# Designing an antibody Fv against bacterial 5-hydroxyisourate hydrolase

Target, 5-hydroxyisourate hydrolase: MATLTSHTLNGTDGTHAGEIPVTLTNLTTSTVTFTAQMDEGGRLSENIDAKDIDPDAMYELVFDTAGYWAARNMPAAVTQIALRFAMTDPEGAYHMPVILNPNSYSMWTSR

Starting Fv, numbered sequentially along each chain: VH: QVQLQQSGGGLVQPGGSMKIFCAASGFDFKIKKFDWVRQSPEKGLEWVAEIWNKYKEYETYYAESVKGRFTITRDDSKSRMSLQMNSLRAEDTGIYYCSGVDEFIYYWGQGTTVTVSS VL: DIQLTQTPLSLPVSLGDQASISCRSSQSFSPLVQDIFGHWYLQKPGQSPKLLIYKLSERFSGVPDRFSGSGSGTDFTLKISSVEAEDLGVYFCSQSYKFLTFGGGTKLEIK

Backbone model:
Amino acid sequence: MATLTSHTLNGTDGTHAGEIPVTLTNLTTSTVTFTAQMDEGGRLSENIDAKDIDPDAMYELVFDTAGYWAARNMPAAVTQIALRFAMTDPEGAYHMPVILNPNSYSMWTSR
Amino acid sequence: QVQLQQSGGGLVQPGGSMKIFCAASGFDFKIKKFDWVRQSPEKGLEWVAEIWNKYKEYETYYAESVKGRFTITRDDSKSRMSLQMNSLRAEDTGIYYCSGVDEFIYYWGQGTTVTVSS
Amino acid sequence: DIQLTQTPLSLPVSLGDQASISCRSSQSFSPLVQDIFGHWYLQKPGQSPKLLIYKLSERFSGVPDRFSGSGSGTDFTLKISSVEAEDLGVYFCSQSYKFLTFGGGTKLEIK
């Protein structure tokens, strides 16, 4: 079983960026792996059955950030963040934290 | 460039059997999933069957109208998939397309005509 | 099963006209899902369906910019800003979220 985790932070004020819709897709088979929403603390934790992990596939995690900025009356040029990565270990732990701003973002992984 | 080349097809009597084929090139066949879609004047475009890759243990899915009669298979070493059609009925008449997908772009074969008639 | 209802069934036009074709889904999609899994095809006589628009609004390679796609709620639309002779044929909408389903087709033809 793999785990995919993320944390979204608001880079303008240092707070957690919660309630952002997210979708993970397998681009190789063109299918949805999961849909979810970041919690109030800006955290995501999804368990993915190892049978649903294709170690040769490219995955895309999309954060739909437009509504987050609109709710704060902040014009934003970055309205989605799309991260492409492989999950070569079906039993791996994958962490995709993001700092988001209206016109930029920073992403890193723990490895 | 992705290419899907179909073969087989033709005239068959009701209750008969037929196997049709699709050979693919231009992408890594063994990691993709594939579909068969058929087209008839009465029902238009209709999904028929789907086969997944080795990581989903070659799992298959079928439309209710063909379940139990049709079998989708693949041979990754030949980059080829097949549709075995048994107990054929007049309503199975149509043009059969194989389809593969990569990054939401669906690629289609040229079509294979299957005619089920006495 | 997700049913797609396509309108109109026949669309007679003069060359240079605008054309609009609608597709309605039996299920409502979230914006992220609709943006991923809605597609348009053109089929000319004796040919297989050819992809025009994927992911709701992305033009496939070689497709002219007079073609555009959009959607909201249960509906998505294909527009042709100025019809040319090569655009004549049968248009199909499609969804790929749960298996593949297709609209009934719209025949674009000269008046």

Every structure and effect on binding described here came from computation, not from experiment.

## Step 1: VH K32→R

VH K32→R, in CDR-H1, was expected to enhance affinity and was carried forward. Lysine and arginine both lay against T28 in a target loop. Arginine spreads the same positive charge over a broader, flatter group, but the unchanged contact did not explain the gain.

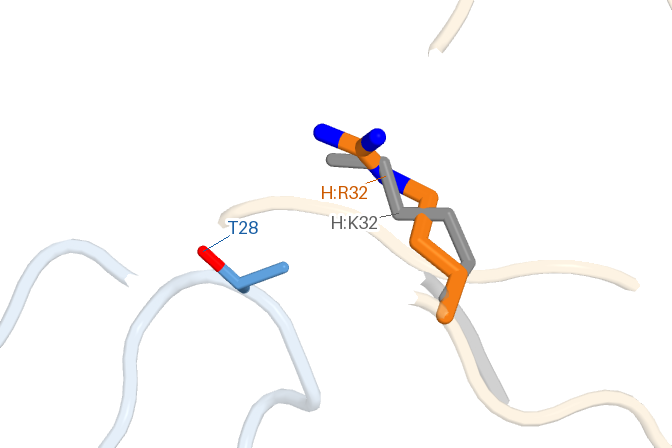
VH K32→R beside target T28, with the old side chain in gray, the new one in orange and the target in blue. In every panel, a dashed line is a polar contact in that particular model; the description keeps to bonds found in a majority of the models.

## Step 2: VH F104→T

With VH F104→T, in CDR-H3, computed binding went down sharply, so phenylalanine stayed. It had rested against target T25, L27 and S30, with a backbone hydrogen bond to S30. The mutant could not be placed reliably on the target. Threonine, short and branched near the backbone, probably could not cover the surface that the ring had.

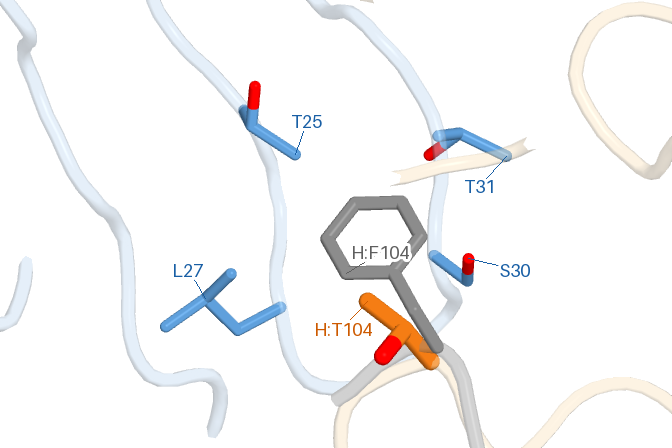
VH F104→T with target T25, L27, S30 and T31.

## Step 3: VL D35→G

VL D35→G, in CDR-L1, left computed binding about the same and was not kept. Neither residue made a lasting contact with the target, so removing the carboxylate sacrificed no evident interaction. Nearby, VL L32 gained a contact with target V62, without apparent benefit.

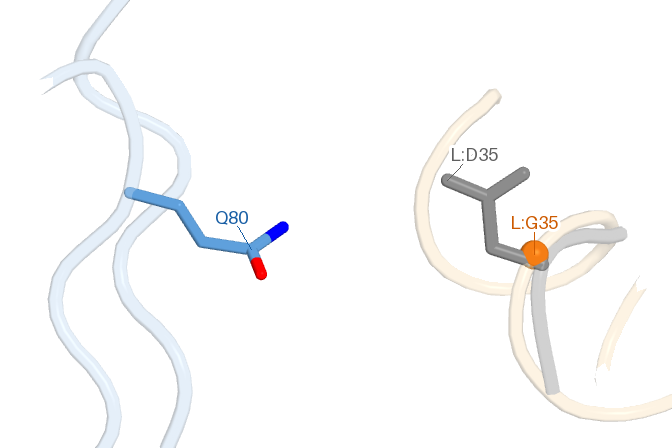
VL D35→G with target Q80.

## Step 4: VH K33→N

The CDR-H1 mutation VH K33→N outperformed the best design so far in silico and joined VH R32. Both side chains touched target T29. Elsewhere, VH K56 switched its salt bridge from target D52 to D54, and VH W52 lost contact with target T29 and T31. A shorter, neutral amide may have suited this threonine-rich stretch, though its effect could not be separated from those shifts.

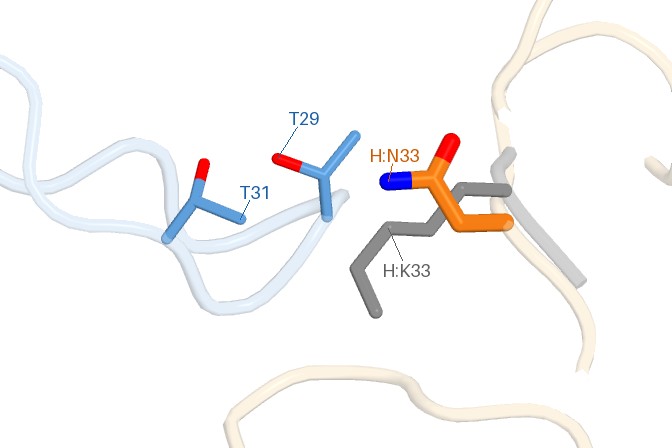
VH K33→N with target T29 and T31.

## Step 5: VH F104→M

VH F104→M was expected to reduce affinity and was dropped. Methionine preserved the packing and backbone hydrogen bond at target S30 and also reached T25, while VL L32 picked up target T23 and V62. However, VH E103 lost its backbone hydrogen bond to S30, and VL K55 came near the similarly charged target R84. A flexible chain may have supported CDR-H3 less well than a rigid ring.

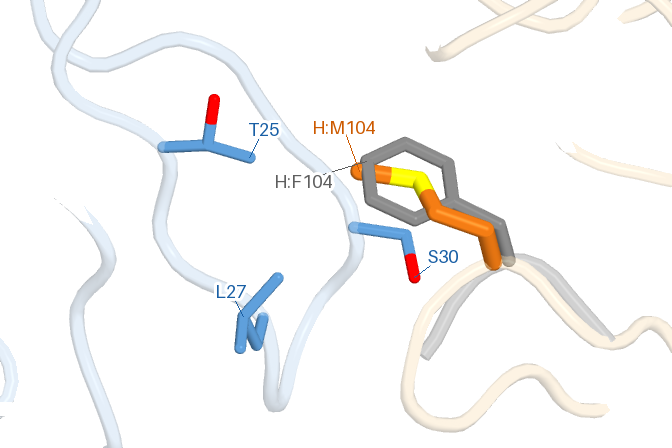
VH F104→M with target T25, L27 and S30.

## Step 6: VH K56→N

By the model, VH K56→N in CDR-H2 made the Fv less likely to bind, and lysine was retained. It had lain against target D52 and formed a salt bridge with D54. Asparagine instead hydrogen-bonded to the backbone of target K51. That neutral bond apparently did not compensate for losing a charge pair on an acidic patch.

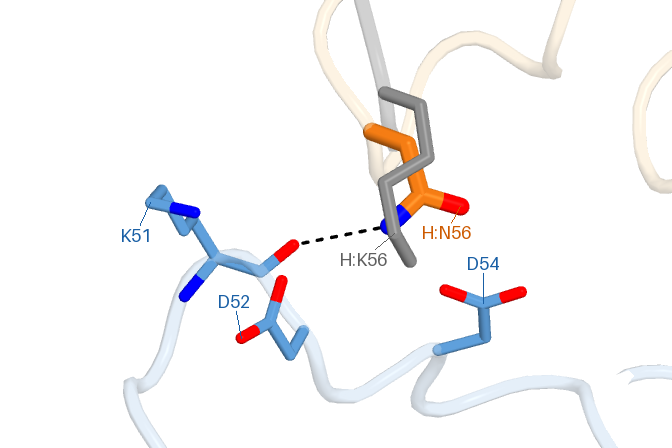
VH K56→N with target K51, D52 and D54.

## Step 7: VH I31→L + N33→K + F104→Y

Together, VH I31→L + N33→K + F104→Y underperformed badly in silico, and none was kept. VH I31 had touched target T28 and D56, whereas leucine touched only D56. VH K33 reached target T31 as well as T29. VH Y104 preserved the interactions with target S30, adding a contact with L27 and a hydrogen bond to T25.

The shifts of step 4 were also undone: VH W52 returned to target T29 and T31, and the VH K56 salt bridge moved back to D52. That reversal or the lost T28 contact may have contributed, but no single mutation could be blamed.

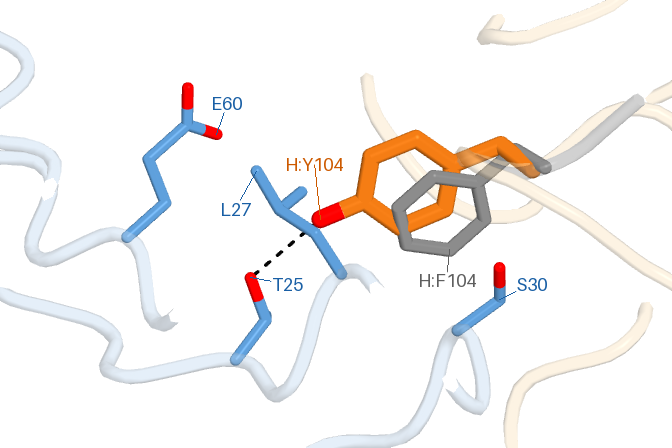
VH F104→Y with target T25, L27, S30 and E60.

## Step 8: VH N53→R + VH F104→H + VL L32→W

VH N53→R + VH F104→H + VL L32→W was expected to hurt severely and was discarded. Beforehand, VH N53 had hydrogen-bonded to target D54, VH F104 had engaged S30, and VL L32 had leaned on P21 and T35. No dependable complex emerged for the mutant. Extra bulk at VH 53 or VL 32, or the smaller, more polar ring at VH 104, could each have been responsible.

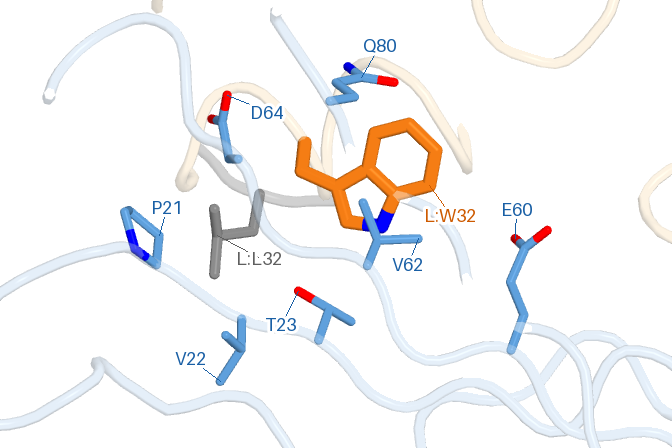
VL L32→W with target P21, V22, T23, E60, V62, D64 and Q80.

## Step 9: VH Y55→H + VH F104→Y + VL D35→S

Computed binding went up with VH Y55→H + VH F104→Y + VL D35→S, and all three entered the best design so far. VH Y55 had covered target D54, P55 and D56, hydrogen-bonding to D56. Histidine instead settled against target I53 and D54 and bonded to the I53 backbone. VH Y104 kept the interactions with target S30, lay against T25 and L27, and hydrogen-bonded to E60, a natural partner for its hydroxyl. VL S35 formed a hydrogen bond with target Q80, where aspartate had found no stable partner.

Elsewhere, VH K56 paired with target D52 and VL L32 reached V62. Against this, VH I31, R32 and N53 lost interactions with target D56, T28 and D54 respectively, and VL K55 approached target R84. The new polar bonds plausibly outweighed these costs, but the credit belonged to the set. Tyrosine had also appeared in step 7, with different companions and the opposite outcome.

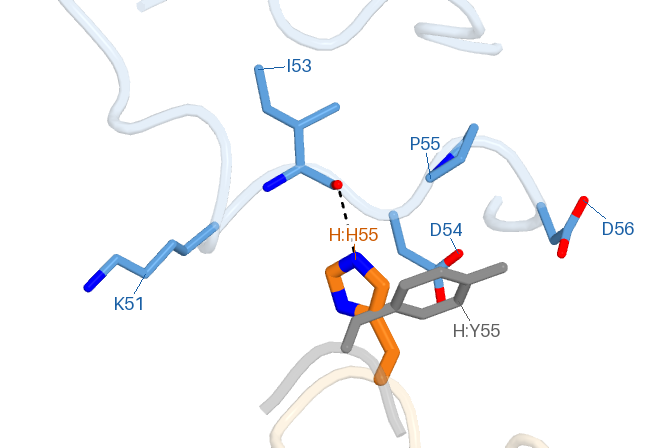
VH Y55→H with target K51, I53, D54, P55 and D56.

## Step 10: VL I36→L

VL I36→L, in CDR-L1, performed about as well in silico as the best design so far, which remained unchanged. Isoleucine touched target V62, and leucine touched both V62 and T23, while VH Y104 lost its packing against target S30. These equally sized hydrophobic residues seemed interchangeable against the target's strands.

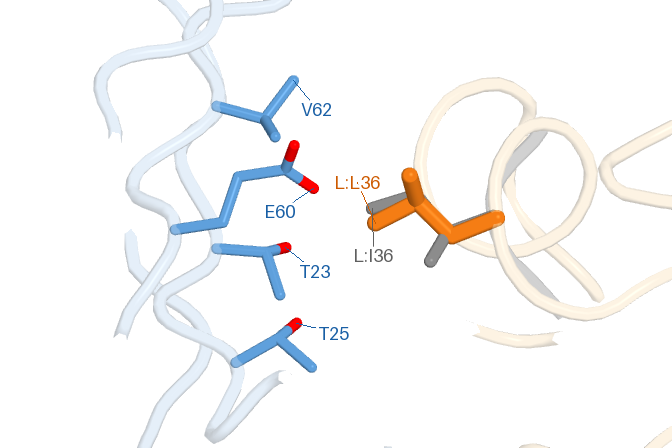
VL I36→L with target T23, T25, E60 and V62.

## Step 11: VH K56→W

VH K56→W was expected to reduce affinity greatly and was rejected. Tryptophan lay against target D52 but could not reproduce lysine's salt bridge to it. A new hydrogen bond from VH H55 to the backbone of target K51 did not rescue the design. Along with step 6, this suggested that positive charge mattered here, and the ring's bulk may have added a penalty.

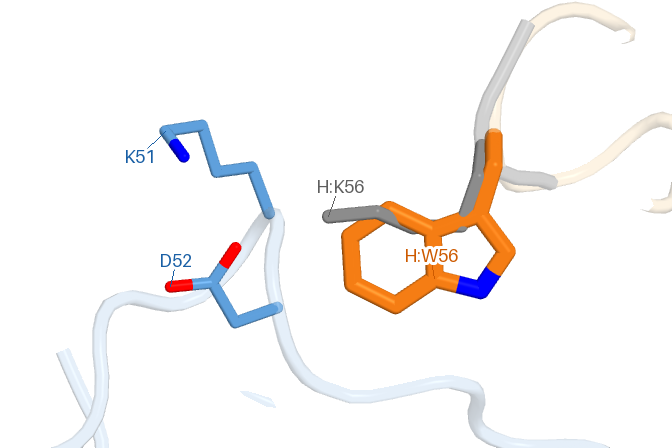
VH K56→W with target K51 and D52.

## Step 12: VH Y104→P

After VH Y104→P, the Fv was far less likely to bind, by the model, so tyrosine stayed. The mutant's position on the target was uncertain. Proline has neither the aromatic ring that covered target T25, L27 and S30 nor a hydroxyl for E60. It also restricts the backbone and lacks an amide hydrogen, which may have disrupted the backbone bond to target S30.

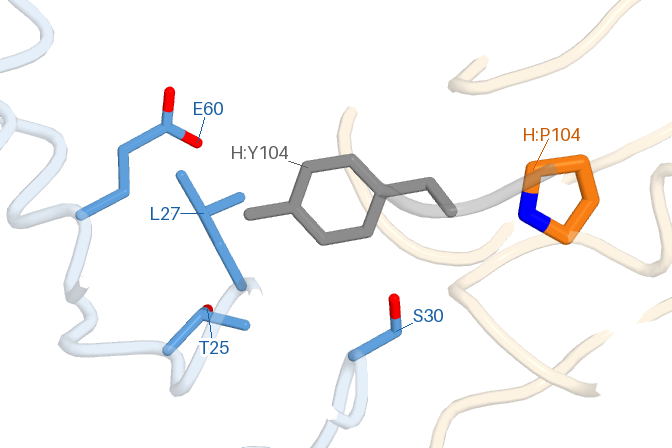
VH Y104→P, overlaid on the earlier design's pose, with target T25, L27, S30 and E60.

## Step 13: VH N53→R

On its own, the CDR-H2 mutation VH N53→R underperformed in silico and was set aside. Asparagine had only grazed target T29 and D54, whereas arginine pressed against T29 and formed a salt bridge with D54. VH R32 regained target T28, but VH N33 lost T29 and VL F37 lost V32. The larger side chain may have won its salt bridge by disturbing the fit elsewhere.

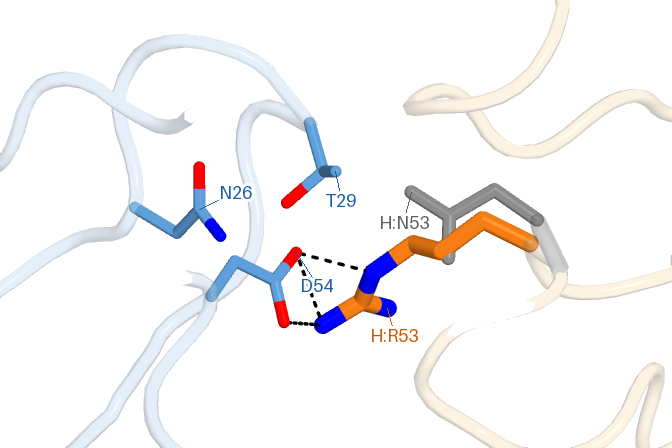
VH N53→R with target N26, T29 and D54.

## Step 14: VH I31→K + VH N33→K + VL K98→D

Computed binding held roughly steady under VH I31→K + VH N33→K + VL K98→D, and the set was not adopted. VH K31 touched target T28 as isoleucine had, and VH 33 exchanged target T29 for T31. VL 98, in CDR-L3, had no persistent partner with either charge. VH R32 regained target T28, and VH W52 regained T29 and T31. The advantage of asparagine in step 4 thus either depended on context or was offset by the other mutations.

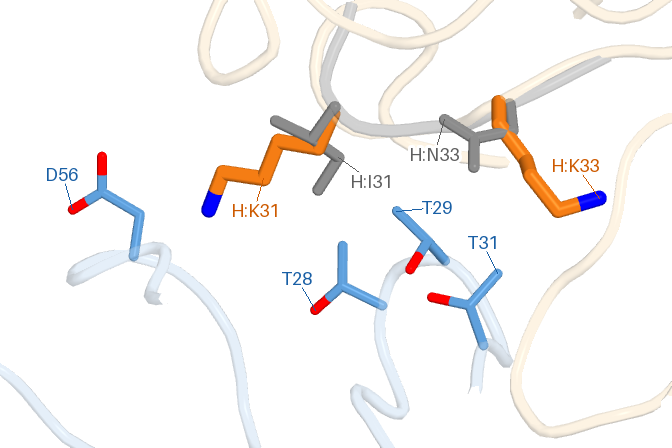
VH I31→K + N33→K with target T28, T29, T31 and D56.

## Step 15: VH Y104→D + VL L32→F + VL S35→A

The combination VH Y104→D + VL L32→F + VL S35→A was expected to hurt greatly and was not kept. It yielded no trustworthy bound structure, so any explanation was inferred from the old contacts. Aspartate removed the VH 104 ring and might have repelled target E60. Phenylalanine might have crowded the place of VL L32 among target P21, V22, T23, V62 and D64. Alanine lacked serine's hydroxyl for bonding to target Q80.

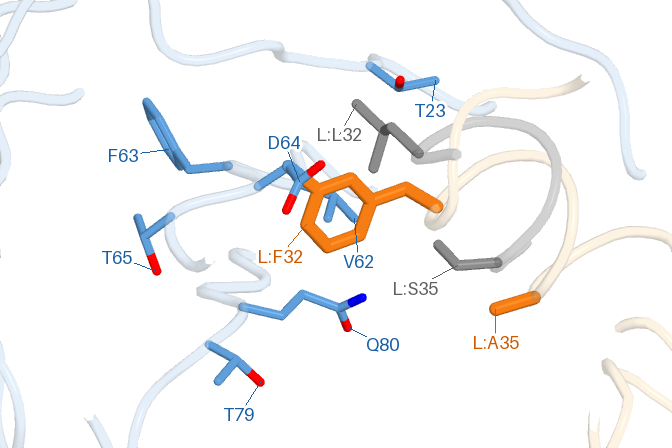
VL L32→F + S35→A with target T23, V62, F63, D64, T65, T79 and Q80.

## The resulting design

The overall best was the design from step 9, carrying VH K32→R + K33→N + Y55→H + F104→Y and VL D35→S. By the model, it was far more likely to bind than the starting Fv, and its interface was predicted with confidence.

Final Fv: VH: QVQLQQSGGGLVQPGGSMKIFCAASGFDFKIRNFDWVRQSPEKGLEWVAEIWNKHKEYETYYAESVKGRFTITRDDSKSRMSLQMNSLRAEDTGIYYCSGVDEYIYYWGQGTTVTVSS VL: DIQLTQTPLSLPVSLGDQASISCRSSQSFSPLVQSIFGHWYLQKPGQSPKLLIYKLSERFSGVPDRFSGSGSGTDFTLKISSVEAEDLGVYFCSQSYKFLTFGGGTKLEIK

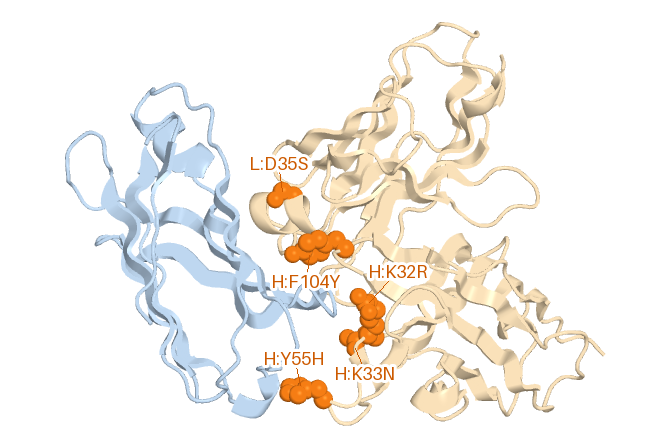
The final complex, with the target in pale blue, the Fv in pale orange and side chains that differ from the start as orange spheres.

## What this target wants from a binder

The predictions favored a large aromatic residue at VH 104, lying over target T25, L27 and S30 with a backbone hydrogen bond to S30. Phenylalanine served, and tyrosine also reached target E60 in the best combination. Beside it, VH E103, never mutated, paired with target R84.

At the acidic patch around target D52 and D54, they favored lysine at VH 56 and asparagine over arginine at VH 53. Against target T28 and T29, they preferred arginine at VH 32 and, at least as a single mutation, asparagine at VH 33. Histidine at VH 55 and serine at VL 35 supplied hydrogen bonds to target I53 and Q80, but were supported only as part of a set. VL L32, I36, F37 and Y97 provided hydrophobic cover for the target's strands, with leucine also tolerated at VL 36.

The predictions argued against threonine, methionine or proline at VH 104 and against removing the charge at VH 56. Histidine or aspartate at VH 104 and aromatic residues at VL 32 were also suspect, although they appeared only in combinations.